# Side-chain preferences at a Streptomyces DUF3224 interface

A lone tryptophan lay on a β-strand of the target, a DUF3224 domain-containing protein from Streptomyces, among hydrophobic side chains bordered by acidic loops. A 78-residue minibinder faced this surface with two helices and the loop joining them. All structures were computer models, and the effects on binding were predicted from their interfaces rather than measured.

Target sequence: MASASRTTTAAFTGVSWDEKDVSGSAPGPRLARASVVNDYTGGIEAKGAACAYTLTYVTEVSGVFSGMERLDGSLDGRPGTFVVHQDGSFDEEGVIRCTFTVVPGSGTDGLAGLTGKGGYEVRPGEQRVEVTFTYELD

Starting binder sequence: SKKKNLNPFERMYLMKLRRKVKEEIEGINEGLREVGKAMRKFYLDEEIMEELREILEELREERREAERVLRKIEDLLF

Each candidate was made from the best design so far. Target residues are identified as such, and all others belong to the binder.

## The connecting loop and its flanking helices

The first candidate combined L44E, R60M and R63F. In the loop, L44 had shared a backbone hydrogen bond with target G125. On helix 2, R60 had formed salt bridges with target E60 and E92, and R63 with target E60. The edits were predicted to be strongly deleterious, and the binder could not be placed reliably. Removing two positive charges while adding a negative one probably suited this acidic surface poorly.

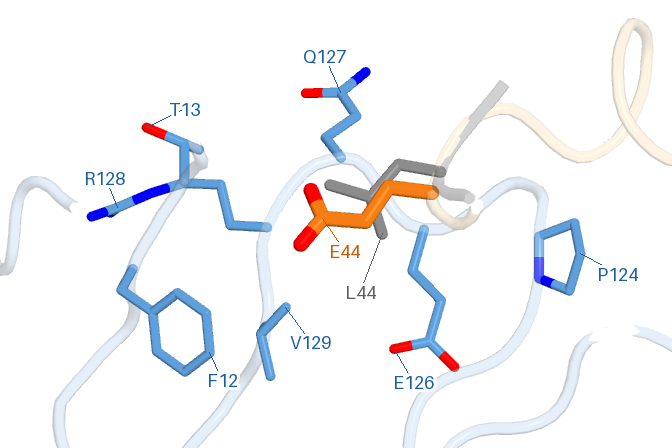
L44E near target P124, E126 and V129, with the variant overlaid on the earlier pose, the old side chain in gray, the new one in orange and target residues in blue. Dashes in these pictures mark polar contacts in a single prediction; a bond that most other predictions lack is treated as absent in the text.

Next came N29K, Y43W and L44Y. N29 had rested against target A26, Y43 against target I96, V122 and V129, and L44 had bonded to target G125. The predicted effect was deleterious, so the starting design was kept. K29 touched target P27 and Y44 touched target Q127, while W43 took over the backbone bond to target G125 but lost target I96. The larger rings may have shifted the loop in its hydrophobic seat.

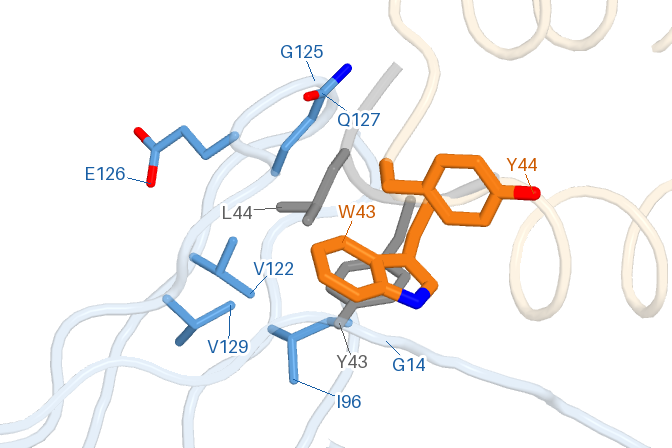
Y43W and L44Y beside target I96, V122, G125 and Q127.

## Helix 1 and the aromatic patch

K37M, R40F and E46R altered a lysine paired with target D21, an arginine lying across target W17, Y57 and F90, and a glutamate touching target G125. This combination was predicted to be beneficial and became the best design so far. F40 kept the aromatic contacts and added target L55, M37 met target E19, and R46 only grazed target G125. Nearby, K41 reached target W17 and Y43 gained a hydrogen bond to target G94, although L44 lost its backbone bond. A phenyl ring plausibly covered the patch without the cost of burying a charge, but E46R could also have helped by removing an acid near an acidic target.

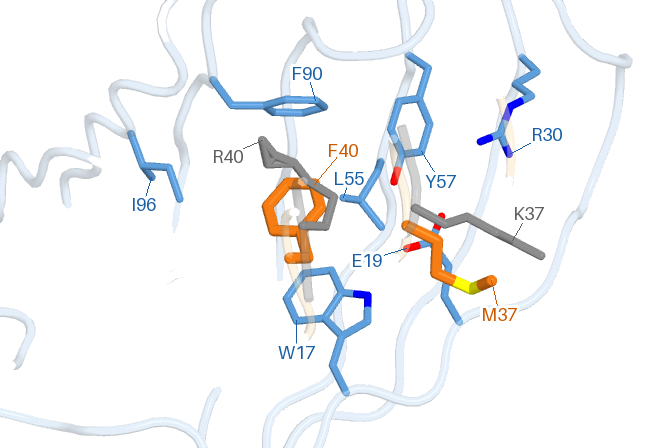
R40F and K37M with target W17, E19, L55, Y57 and F90.

The following candidate paired two reversions, M37K and F40R, with Y43F. M37 had touched target E19 and F40 the aromatic patch, while Y43 had nestled against target I96 and P124 and hydrogen-bonded to the backbone of target G94, V122 and G125. The prediction was neutral, and the edits were not retained. K37 recovered its salt bridge, R40 returned to the patch and bonded to the backbone of target V61, and F43 kept only the hydrogen bond to target G125. Gains and losses may have cancelled, which cautioned against crediting the earlier improvement to F40 alone.

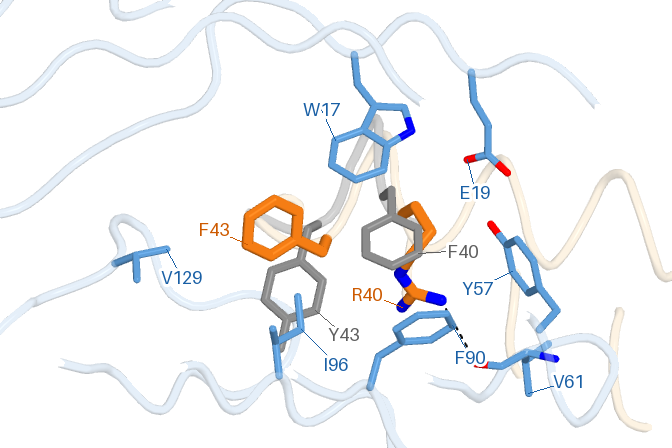
Y43F and F40R among target W17, Y57, V61, F90 and I96.

M37N, Y43S and R60H changed the contact with target E19, the ring against target I96 and V122, and the salt bridges to target E60 and E92, respectively. A strongly deleterious effect was predicted, with no dependable model of the complex. Serine was probably too small and polar for the space at position 43, and histidine, short and mostly uncharged, was an unlikely substitute for arginine.

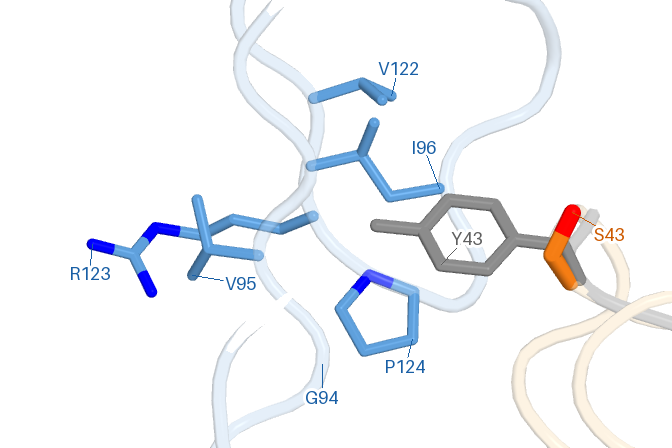
Y43S, overlaid on the earlier pose, near target G94, I96, V122 and P124.

## The loops bordering the target's sheet

Another candidate carried L32F, D45E and L56F. L32 had leaned on target E60 and L56 on target V61, whereas D45 had scarcely reached target G125. Together they were predicted to be strongly deleterious, and the binder's position became uncertain. A rigid ring at position 56 may have crowded target V61, although no reliable contacts were available to confirm this.

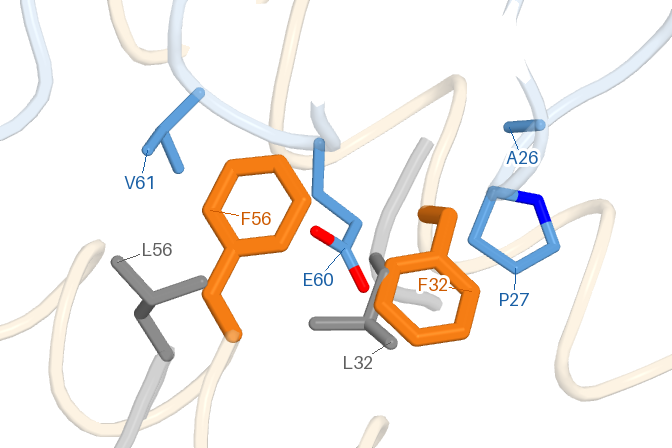
L32F and L56F with target A26, P27, E60 and V61.

N29T, Y43F and R60Q were then applied. N29 had contacted target A26 and P27, Y43 had bonded to target G94, V122 and G125, and R60 had bridged target E60 and E92. This set was deleterious in the prediction. T29 preserved its contacts and F43 retained most of its packing, though not the bonds to target G94 and V122. Q60 merely brushed target E92. Since Y43F had also appeared in a neutral candidate, the missing salt bridges were the likelier cause.

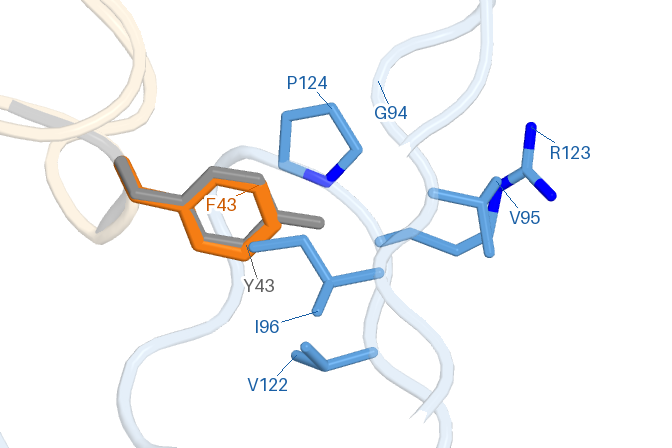
Y43F beside target G94, I96, V122, R123 and P124.

L44R, R53K and R63L replaced a leucine now lying against target T13, Q127 and R128, an arginine bonded to the backbone of target E92, and another paired with target E60. The models predicted a deleterious result. R44 touched target G14 and hydrogen-bonded to target Q127, but K53 found no lasting partner and L63 hardly met target P27. The new loop contacts apparently did not make up for the polar interactions lost from helix 2.

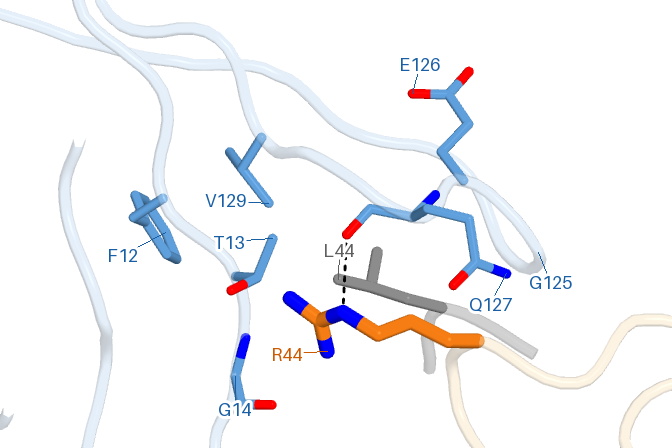
L44R near target T13, G14, Q127 and V129.

Three leucines were introduced by M39L, Y43L and R63L. Previously, M39 had touched target V61, Y43 had occupied the space by target I96, V122 and P124, and R63 had paired with target E60. The outcome was predicted to be strongly deleterious. L39 still reached target V61, but L43 kept only target I96 and the backbone bond to target G125, and L63 made no consistent contact. A short, branched side chain may have underfilled position 43, compounding the loss of the salt bridge.

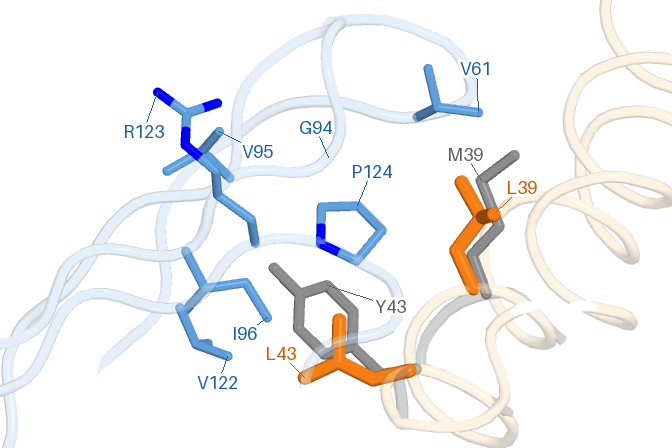
Y43L and M39L with target V61, I96, V122 and P124.

L32F, Y43M and R53K revisited the contact with target E60, the tyrosine against target I96 and V122, and the hydrogen bond to target E92. The prediction was beneficial, and all three edits were carried into the new best design so far. F32 spanned target P27 and E60, M43 contacted target I96 and V122, and K53 formed a salt bridge with target E93. L44 regained its backbone bond to target G125, while R33 lost its salt bridge to target D21. Flexible methionine may have fitted where leucine had not, but its contribution was not isolated. L32F and R53K had each appeared in a deleterious candidate, showing how little a combined result can say about one edit.

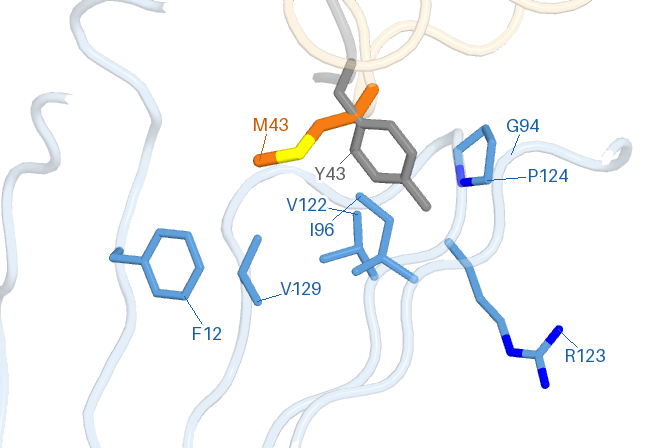
Y43M among target F12, I96, V122 and V129.

## The central contacts and their acidic rim

R33Y, F40M and R63N followed. R33 had only skirted target E19, D21, A26 and R30, F40 had covered target W17, L55, F90 and I96, and R63 had come to rest on target P27. These edits were predicted to be strongly deleterious and yielded no trustworthy bound arrangement. Methionine may have covered the patch less well than the flat groups of phenylalanine or arginine, and the loss of two positive charges could also have mattered.

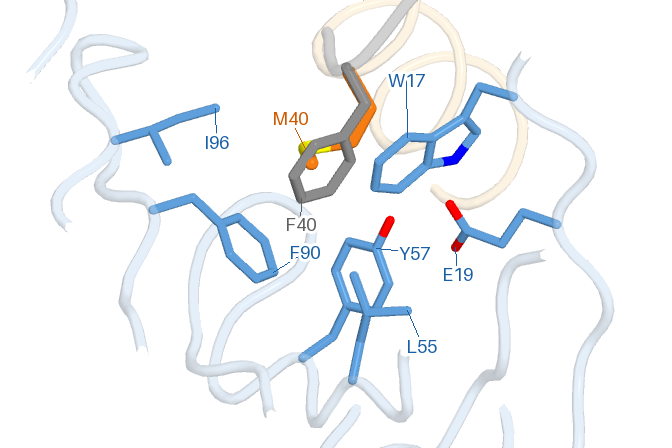
F40M facing target W17, L55, Y57, F90 and I96.

In the candidate bearing F32Y, K41L and L44V, the original F32 had touched target P27 and E60, and K41 target W17. L44 had bonded to target G125 and lain along target E126, R128 and V129. The predicted effect was again strongly deleterious, with the binding mode unresolved. A β-branched valine might have distorted the loop backbone, although the added hydroxyl and the lost lysine were equally possible causes.

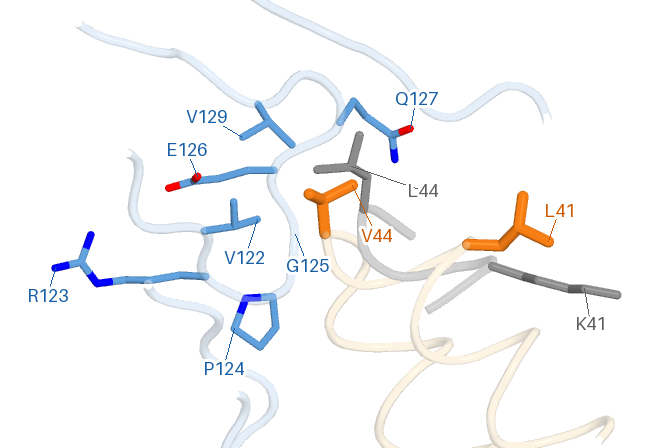
L44V and K41L with target G125, E126, Q127 and V129.

M39I, K41T and R60M altered the contacts with target V61 and W17 and the salt bridges to target E60 and E92. This candidate was also predicted to be strongly deleterious, and no convincing complex emerged. Methionine could not supply the charge of R60, and two β-branched residues may have weakened the end of helix 1.

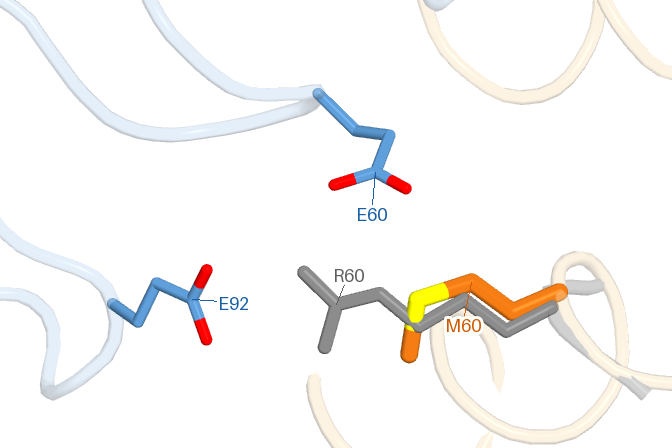
R60M, overlaid on the earlier pose, beside target E60 and E92.

## The faces of the two helices

K41P, R46F and R63K changed residues that had rested on target W17, G125 and P27, respectively. A strongly deleterious outcome was predicted, and the binder's placement could not be trusted. Proline lacks the amide hydrogen used in helical hydrogen bonding, so disruption of helix 1 beside the aromatic patch was a reasonable inference.

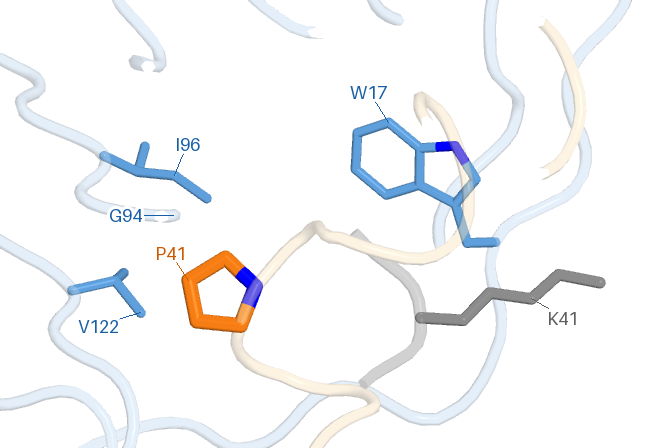
K41P, overlaid on the earlier pose, with target W17, G94, I96 and V122.

G36V, R46V and L56Y acted on a glycine lying just within reach of target Y57, E60 and V61, an arginine against target G125, and a leucine against target V61. The combination was predicted to be strongly deleterious, leaving no well-defined interface. Both G36V and L56Y added bulk around target V61, where the helices probably had little room to spare.

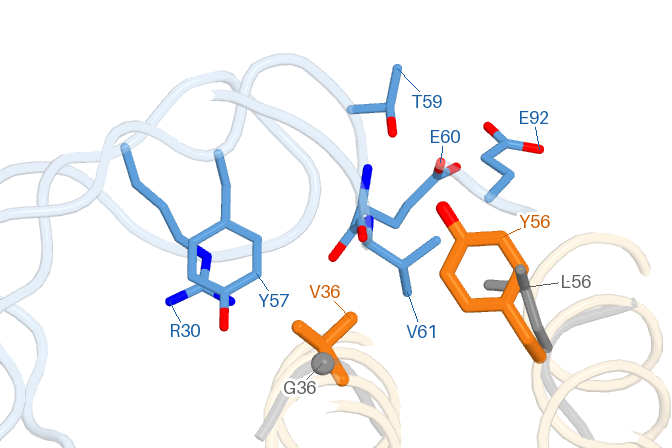
G36V and L56Y, overlaid on the earlier pose, around target Y57, E60 and V61.

F32L, R46G and R60A shortened three side chains. F32 had contacted target P27 and E60, R46 had touched target G125, and R60 had paired with target E60 and E92. The prediction was strongly deleterious, without a credible bound structure. Leucine had been tolerated at position 32 in earlier designs, so the lost charges, or a glycine loosening helix 2, seemed likelier explanations.

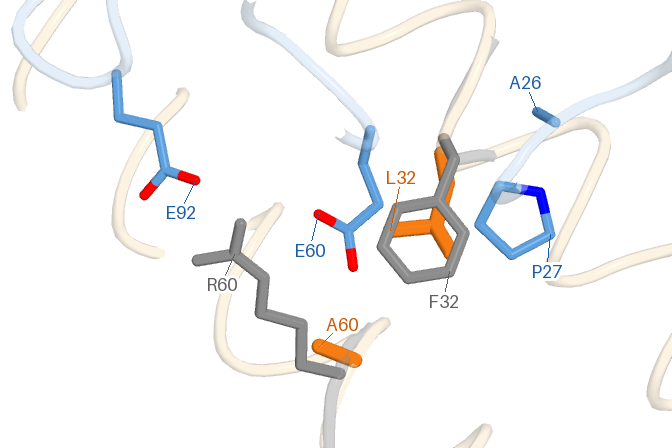
F32L and R60A, overlaid on the earlier pose, near target A26, P27, E60 and E92.

## The interface as a whole

The best design overall carried L32F, K37M, R40F, Y43M, E46R and R53K. Its interface was modelled with confidence, and it was predicted to bind better than the starting design.

Final binder sequence: SKKKNLNPFERMYLMKLRRKVKEEIEGINEGFREVGMAMFKFMLDREIMEELKEILEELREERREAERVLRKIEDLLF

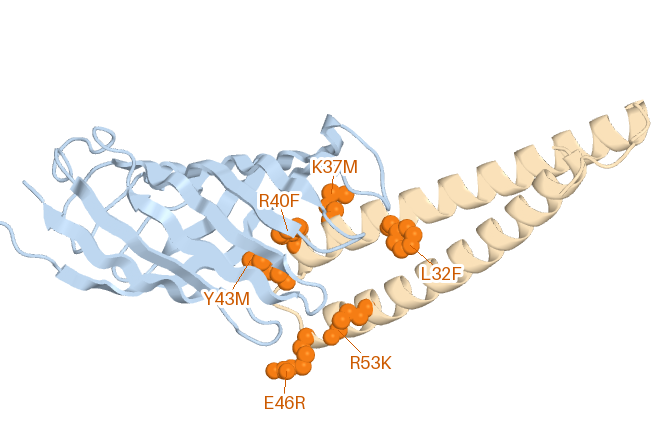
The final complex, with the target in pale blue, the binder in pale orange and the side chains that differ from the start as orange spheres.

The predictions favored a hydrophobic center flanked by positive charge, although every preference was inferred from edits made in groups. At the center, F40 covered target W17, L55, F90 and I96, with M37 and K41 also touching the tryptophan. Arginine remained a plausible alternative at position 40. Position 43 appeared to need a side chain reaching both target I96 and V122, as methionine, tyrosine and phenylalanine did, while leucine was preferred at position 44, beside target G125. Around the edge, the favored arrangement placed F32 against target P27 and E60, M39 and L56 against target V61, K53 opposite target E93, and R60 between target E60 and E92.

Every candidate that replaced K41, L44, R60 or R63 was predicted to be deleterious. The models also disfavored combinations that added bulk at positions 36 or 56, branched the side chain at 39, or put serine, leucine or tryptophan at 43. In general, they favored preserving the helices and the positive charges facing the target's acidic loops.